# Substitutions in a minibinder against a DUF2190 domain-containing protein

The target is a DUF2190 domain-containing protein.

Target sequence: MTTPILTKAFRAGEKISGFLIVKANEDGTVGLAKAKTDKILGAANAVGAESGDMLDIDQAGWSEVRCGANVAFGDLLTSDANSCAVVAAAGDRILGVAIKDGAAGDVIPFRVM

Starting binder sequence: SNPWLRGMTPSDIIEFLRRQIATYKKVGLSDEEILFVVKTNLRTILAENGEEYKYDALLAILKGIIAQ

Computed backbone of the complex, before any changes:
Amino acid sequence: MTTPILTKAFRAGEKISGFLIVKANEDGTVGLAKAKTDKILGAANAVGAESGDMLDIDQAGWSEVRCGANVAFGDLLTSDANSCAVVAAAGDRILGVAIKDGAAGDVIPFRVM
Amino acid sequence: SNPWLRGMTPSDIIEFLRRQIATYKKVGLSDEEILFVVKTNLRTILAENGEEYKYDALLAILKGIIAQ
């Protein structure tokens, strides 16, 4: 059995490096998430995007993200100020679930939520 | 891969996931959201042990725990 992967393209409102967490901007572009309360859309793929270019963001299935702190298998993830994944607390917007342990700076797989 | 997950008995798996379920409830996830995450985690653990065939039986137990 296969779970379909849903990917949507968004216009980048700024340069976005790979594996960083992105948010919806009010103007319909995407930007770097910088707070755990931002409207998280997902993580950029390895290629990222230049300002004005299209960026594919996985909306379902598995994706990859850079860690901003230590995370563990099964942790719920949100964004820190550097658009990197950290462990979420109550009230945080959730990126997804860590599938693997990661240290700060690592790129790990996560299940999109 | 997560090699520290290898060698878990069914009892180890259930207790580990029970603690995760408690955390997810504390964070405020709905039962449906918790079930989504638990399915993912159980699949991962069973794959590390080559025991995917146990999925349905363990999931049934975990569904009962989530409903508590």
């Amino acid at each position: 059995m296969t779970t379909p992967i849903l990917t949507k393209a968004f216009r980048a409102g700024e340069k976005i490096s790979g594996f960083l967490i992105v948010k919806a901007n009010e103007d319909g572009t995407v930007g770097l998430a910088k707070a755990k309360t931002d409207k998280i859309l997902g993580a950029a793929n390895a290629v990222g995007a230049e300002s004005g270019d299209m960026l594919d963001i996985d909306q379902a299935g598995w994706s990859e993200v850079r860690c901003g702190a230590n995370v563990a298998f099964g942790d719920l993830l949100t964004s820190d100020a550097n658009s990197c994944a950290v462990v979420a607390a109550a009230g945080d917007r959730i990126l997804g679930v860590a599938i693997k342990d990661g240290a700060a700076g690592d790129v790990i797989p996560f299940r999109v939520m | 891969s997560n090699p520290w997950l290898r060698g878990m008995t069914p009892s180890d798996i259930i207790e580990f996931l029970r603690r995760q379920i408690a955390t997810y409830k504390k964070v405020g996830l709905s039962d449906e959201e918790i079930l989504f995450v638990v399915k993912t985690n159980l699949r991962t653990i069973l794959a590390e042990n080559g025991e995917e065939y146990k999925y349905d039986a363990l999931l049934a137990i975990l569904k009962g725990i989530i409903a508590q």

Every structure and every effect on binding described here comes from a computer model's assessment of the interface, not from measurement.

## 1. Y24→I

Y24, in the binder's first helix, hydrogen-bonds to the backbone of target G74 and rests against target L76. With isoleucine, predicted affinity is far lower, so the starting design remains the incumbent, the best design so far. The mutant has no reliable pose. Isoleucine is shorter and lacks a hydroxyl, so it probably sacrifices both reach and the hydrogen bond.

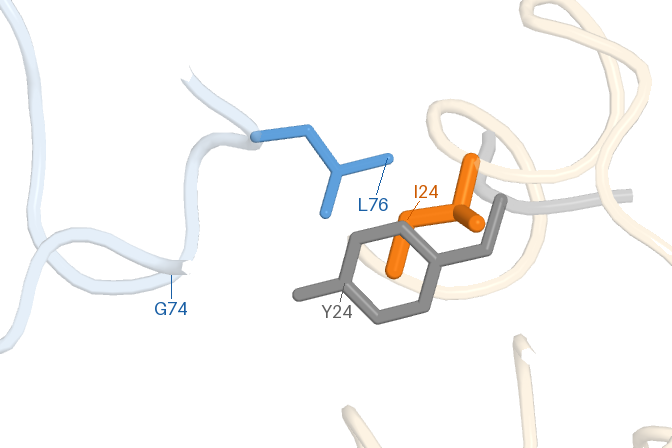
Y24→I beside target G74 and L76, with the old side chain in gray, the new one in orange and target residues in blue. In every panel, a dashed line is a polar contact in that particular model; only those that persist from model to model count as bonds in the text.

## 2. Q20→I/T44→W

Binder Q20, in helix 1, hydrogen-bonds to the backbone of target F73, while T44, in helix 2, lies against the same residue. The pair is predicted to be severely damaging and is dropped. No dependable complex emerges. The lost amide, the bulky indole or both could be responsible.

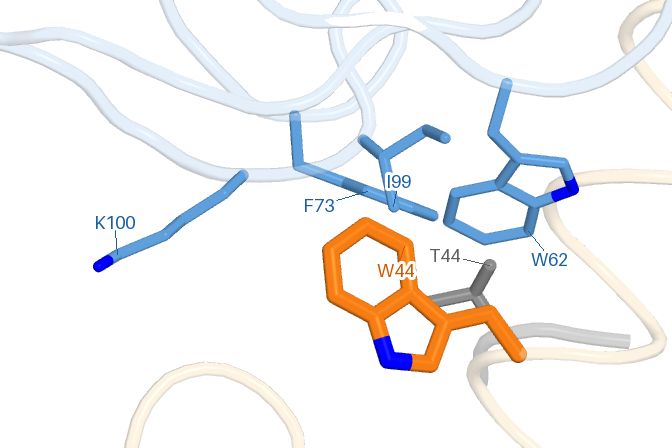
T44→W laid onto the incumbent's pose, near target W62, F73, I99 and K100.

## 3. L29→F

L29, in the loop between those binder helices, contacts target L76. Phenylalanine here is computed to be highly unfavorable, and the incumbent stands. The mutant's placement is uncertain. Both residues are hydrophobic, which suggests that a broad, rigid ring is a poor match for the space.

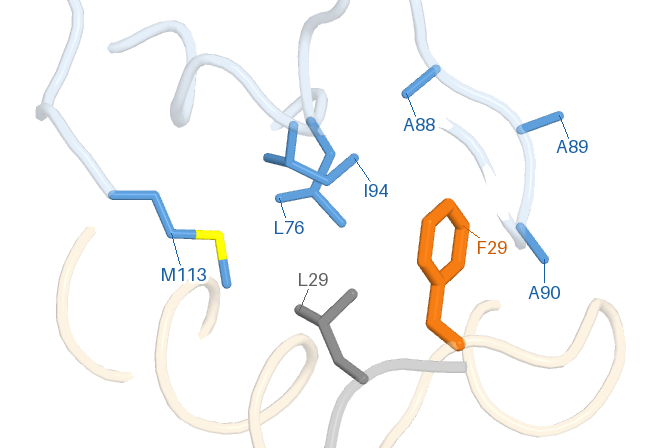
L29→F with target L76, A88, A89, A90, I94 and M113.

## 4. L29→M/V37→M

Binder L29 touches target L76, and V37, in helix 2, sits against target V97 and M113. Predicted affinity is much lower with two methionines, so neither is kept. The binder cannot be placed with confidence. Long, flexible chains may fit less snugly than compact, branched ones, though neither substitution is tested alone.

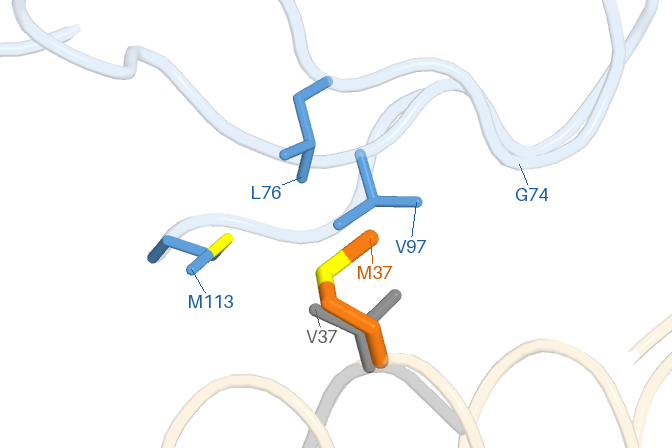
V37→M laid onto the incumbent's pose, among target G74, L76, V97 and M113.

## 5. S1→Q

S1, at the binder's N-terminus, only grazes target K100. The substitution is predicted to be neutral and is not carried forward. Glutamine makes the same marginal contact, probably because the chain end contributes little to the interface.

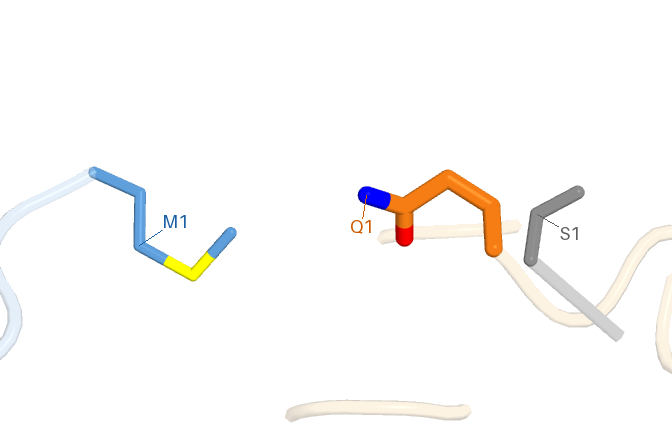
S1→Q shown with target M1.

## 6. K26→E/T44→I

Binder K26, in helix 1, brushes target A90, and T44 leans on target F73. Together the substitutions are predicted to be beneficial, and this mutant becomes the incumbent.

E26 remains peripheral, whereas I44 reaches target W62 and I99 as well as F73. Binder Y24 also gains packing against target G74. Trading threonine's hydroxyl for more hydrocarbon plausibly suits the hydrophobic patch, but the charge reversal at position 26 may contribute too.

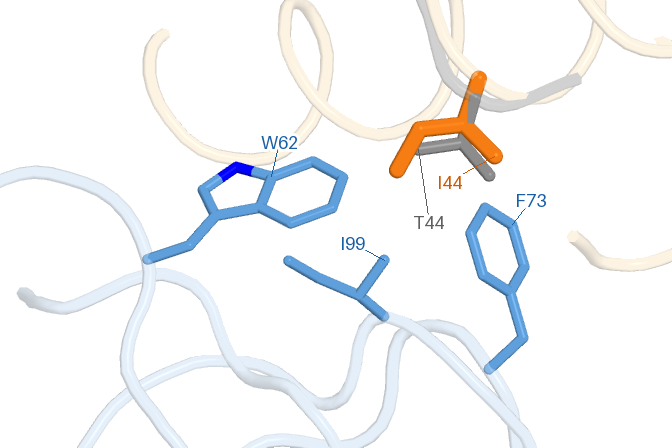
T44→I with target W62, F73 and I99.

## 7. Q20→N

Binder Q20 hydrogen-bonds to the backbone of target F73, and asparagine offers the same amide on a chain one carbon shorter. The change is predicted to be strongly deleterious and is discarded. The binder adopts another pose, in which N20 has no consistent partner. The amide apparently needs glutamine's length to reach the backbone.

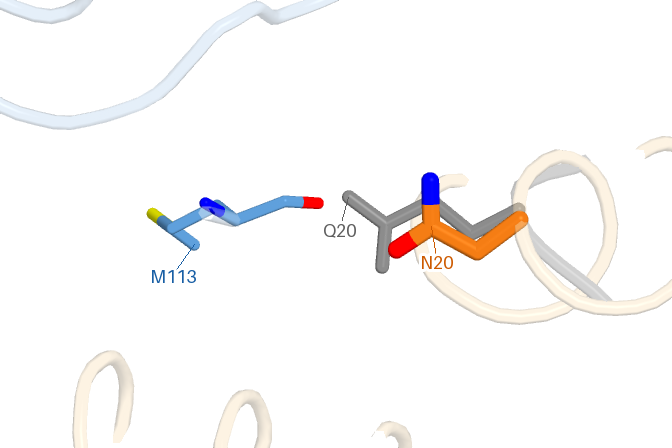
Q20→N near target M113, with the old binder laid onto the mutant's pose.

## 8. Q20→W

Tryptophan now replaces binder Q20, the hydrogen-bond partner of the target's F73 backbone. Predicted affinity is far lower, and glutamine stays. No trustworthy pose is found. A large indole probably cannot approach the backbone as a slender amide does.

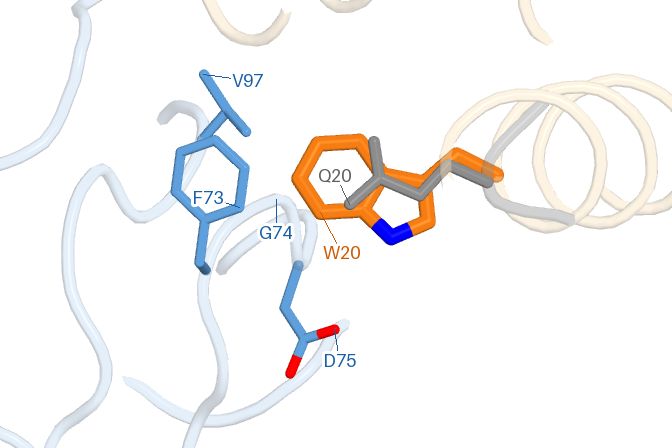
Q20→W laid onto the incumbent's pose, beside target F73, G74, D75 and V97.

## 9. W4→R

In the incumbent, W4 of the N-terminal loop lies against target D101. Predicted affinity is higher with arginine, which joins E26 and I44 in the new incumbent. R4 forms a salt bridge with D101, although binder Y24 loses its packing on target G74. A positive side chain likely complements the carboxylate better than an aromatic ring does.

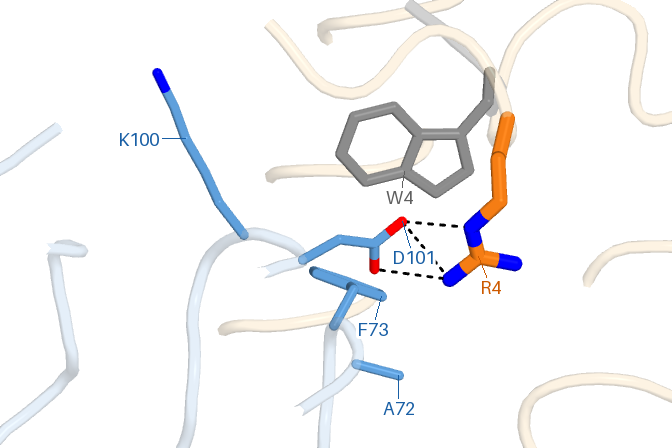
W4→R with target A72, F73, K100 and D101.

## 10. Q20→M

Binder Q20, still bonded to the backbone of target F73, is exchanged for the similarly sized methionine. This is computed to be very unfavorable, leaving the incumbent in place. The complex has no well-defined arrangement. Since methionine offers the length without the amide, hydrogen bonding seems to matter as well as size.

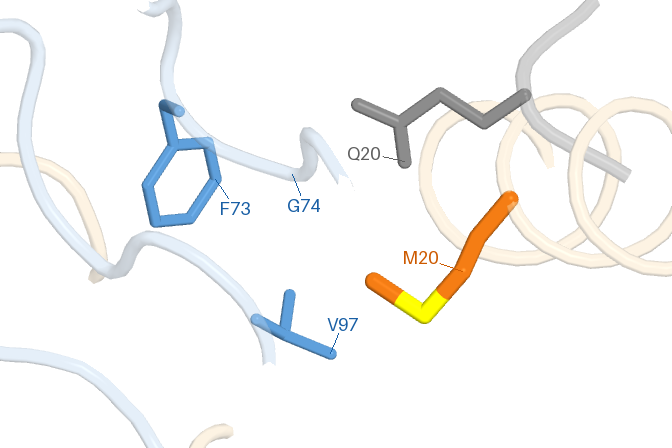
Q20→M beside target F73, G74 and V97.

## 11. N41→D

N41, in binder helix 2, rests on target F73. Aspartate is predicted to be highly damaging and is not retained. The binder docks differently, with D41 against target M113. The two side chains have nearly the same shape, so the likely problem is burying a charge next to an aromatic ring.

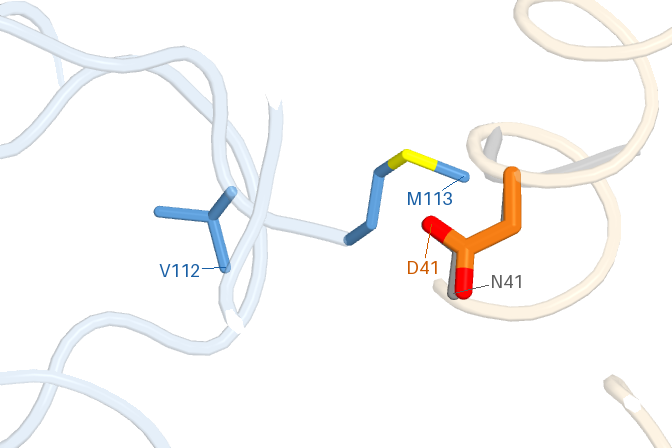
N41→D near target V112 and M113, with the old binder laid onto the mutant's pose.

## 12. E33→Y/F36→Q

In binder helix 2, E33 makes only glancing contact with target M113, while F36 covers target R111 and M113. The double mutant has much lower predicted affinity and is set aside. Its pose is unresolved. Losing the F36 ring is a plausible cause, but the added tyrosine cannot be excluded.

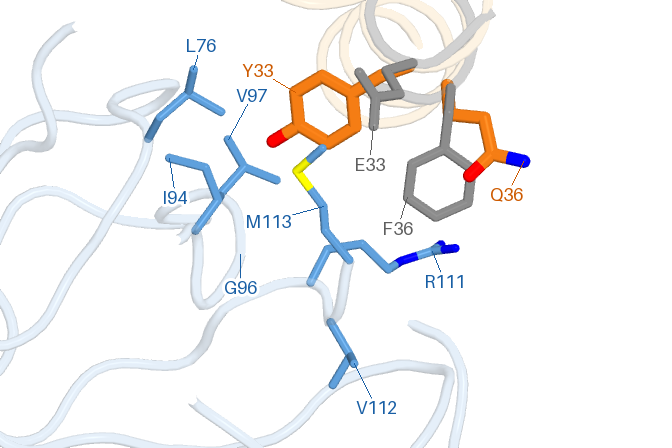
E33→Y/F36→Q laid onto the incumbent's pose, with target residues including L76, V97, R111 and M113.

## 13. T40→G

T40, in helix 2 of the incumbent, lightly touches target R111. Glycine is predicted to be severely deleterious, so threonine remains. The pose changes, and G40 makes no persistent contact. So light a contact hardly explains so large an effect, and glycine may also destabilize the helix by freeing its backbone.

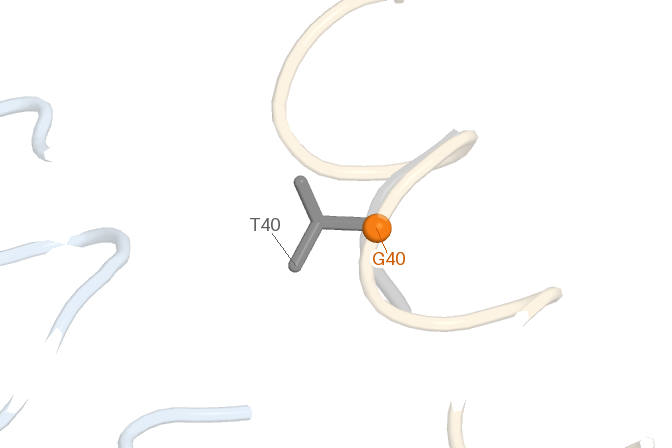
T40→G with the old binder laid onto the mutant's pose and no target residue close enough to draw.

## 14. R4→H/V27→S

Binder R4 forms the salt bridge with target D101, and V27, in helix 1, nestles against target L76 and A89. The combination is computed to be strongly unfavorable and is rejected.

H4 keeps a hydrogen bond to D101, S27 merely skims target L76 and A90, and binder F36 loses contact with target M113. Histidine is mostly uncharged at neutral pH and serine is small and polar, so both charge pairing and hydrophobic packing may suffer.

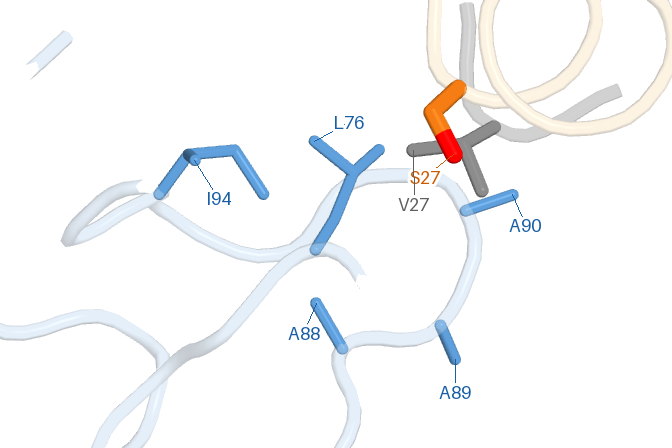
V27→S with target L76, A88, A89, A90 and I94.

## 15. Q20→N

Asparagine again replaces binder Q20, which bonds to the backbone of target F73, this time in a design carrying R4. Predicted affinity is lower, and the incumbent holds. In the altered pose, N20 only just reaches target M113. As before, the shorter chain seems unable to make the backbone bond.

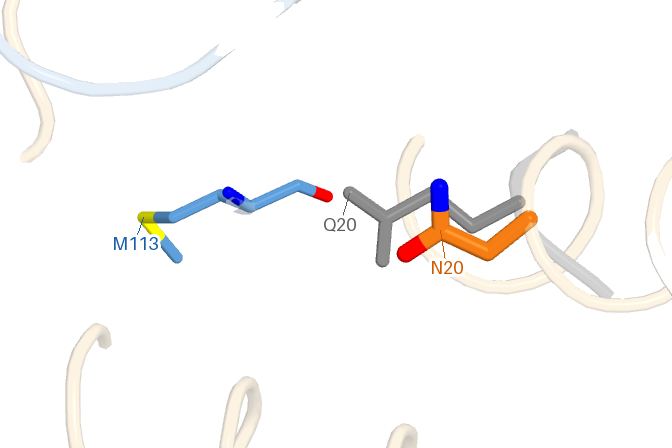
Q20→N and target M113, with the old binder superimposed on the mutant's pose.

## 16. R4→I

Binder R4, the salt-bridge partner of target D101, becomes isoleucine. The substitution is predicted to be very damaging, and arginine is kept.

The pose shifts, placing I4 against target L76, A89 and A90. Binder N2 loses its hydrogen bond to the backbone of target I99 and its contact with K100, and binder V27 leaves target L76. The salt bridge may help hold this loop in place, whereas isoleucine offers D101 no polar partner.

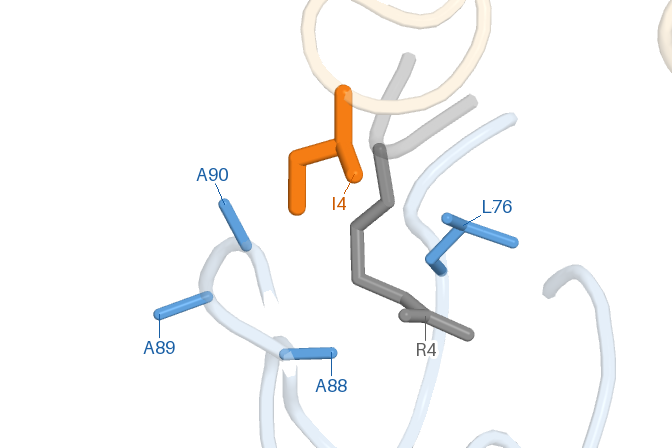
R4→I near target L76, A88, A89 and A90, with the old binder laid onto the mutant's pose.

## 17. A47→S

A47, in binder helix 2, has no regular contact with the target. Serine is predicted to be tolerated, without a gain, so the incumbent is unchanged. S47 also stays clear of the target, which probably explains the result, although binder F36 loses its packing against target M113.

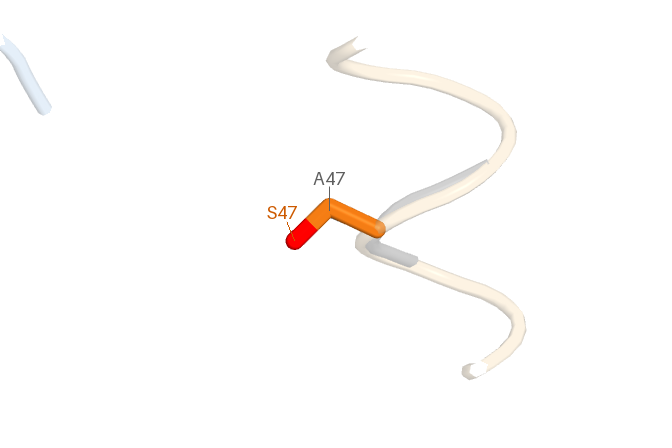
A47→S, with no target residue near enough to show.

## 18. N41→L

Binder N41, lying against target F73, is replaced by a nonpolar residue of similar size. Leucine is predicted to be advantageous and enters the incumbent.

L41 contacts both F73 and G74 of the target, and binder Q20 moves its hydrogen bond from the backbone of F73 to that of G74. Leucine probably suits this surface because it packs there without burying a polar group, consistent with the aspartate result.

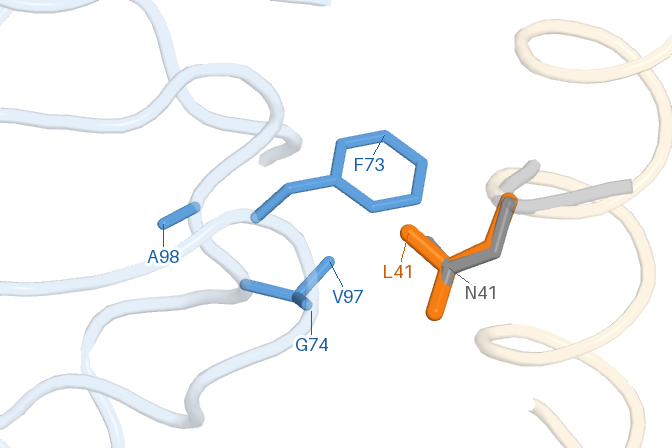
N41→L with target F73, G74, V97 and A98.

## 19. L41→W/I44→V

Binder L41 contacts target F73 and G74, and I44 spans target W62, F73 and I99. Predicted affinity is far lower for this mutant, and neither substitution is adopted. No credible pose is obtained. Tryptophan may crowd the site and valine may cover too little of it, but their effects cannot be separated.

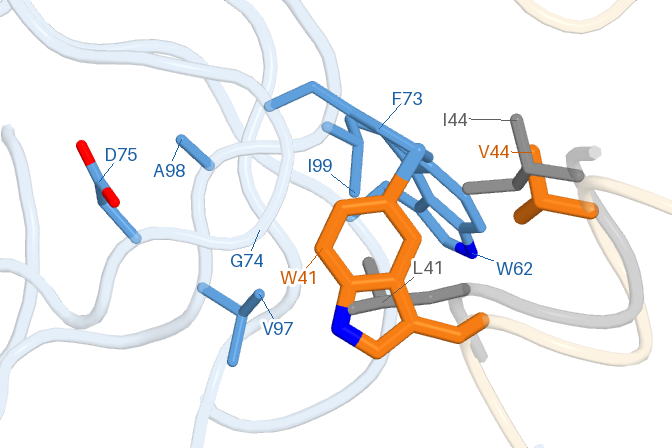
L41→W/I44→V with target residues including W62, F73, G74 and I99.

## The resulting design

The best design overall carries W4→R/K26→E/N41→L/T44→I. Its predicted affinity is far higher than that of the starting binder, and its interface is modelled with confidence.

Final binder sequence: SNPRLRGMTPSDIIEFLRRQIATYKEVGLSDEEILFVVKTLLRIILAENGEEYKYDALLAILKGIIAQ

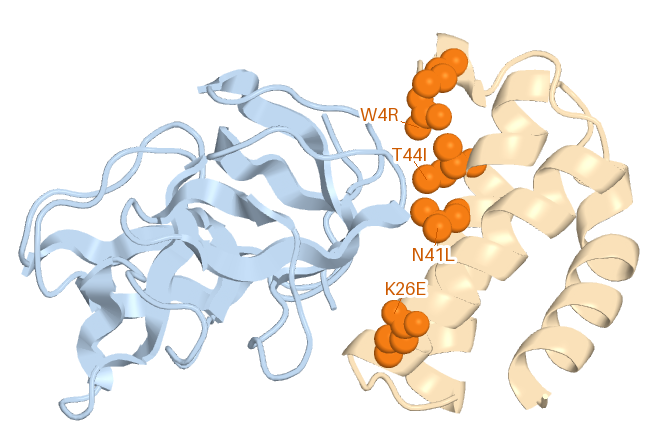
The whole final complex, with the target in pale blue, the binder in pale orange and side chains that differ from the start as orange spheres.

## What this target wants from a binder

The predictions favor a hydrophobic cluster around target F73, formed by binder L5, F16, L41, I44 and I45. Medium-sized aliphatic side chains suit positions 41 and 44, although I44 is introduced only together with E26. Nearby, binder Y24, V27 and L29 cover target L76, while binder F36 and V37 together cover target V97, R111 and M113.

They also favor well-placed polar groups. Binder Q20 and Y24 hydrogen-bond to the backbone of target G74, and no replacement tried at either position is tolerated. Arginine is the preferred residue at position 4, opposite target D101, and binder T40 hydrogen-bonds to target R111 in the final model.

The predictions argue against a negative charge at binder position 41, glycine at 40, phenylalanine at 29 and isoleucine at 4. Less certainly, because each comes from a double mutant, they disfavor tryptophan at 41 or 44, methionine at 29 or 37, and polar residues at 27 or 36. Binder positions 1 and 47 accept the polar substitutions tried, but show no predicted gain.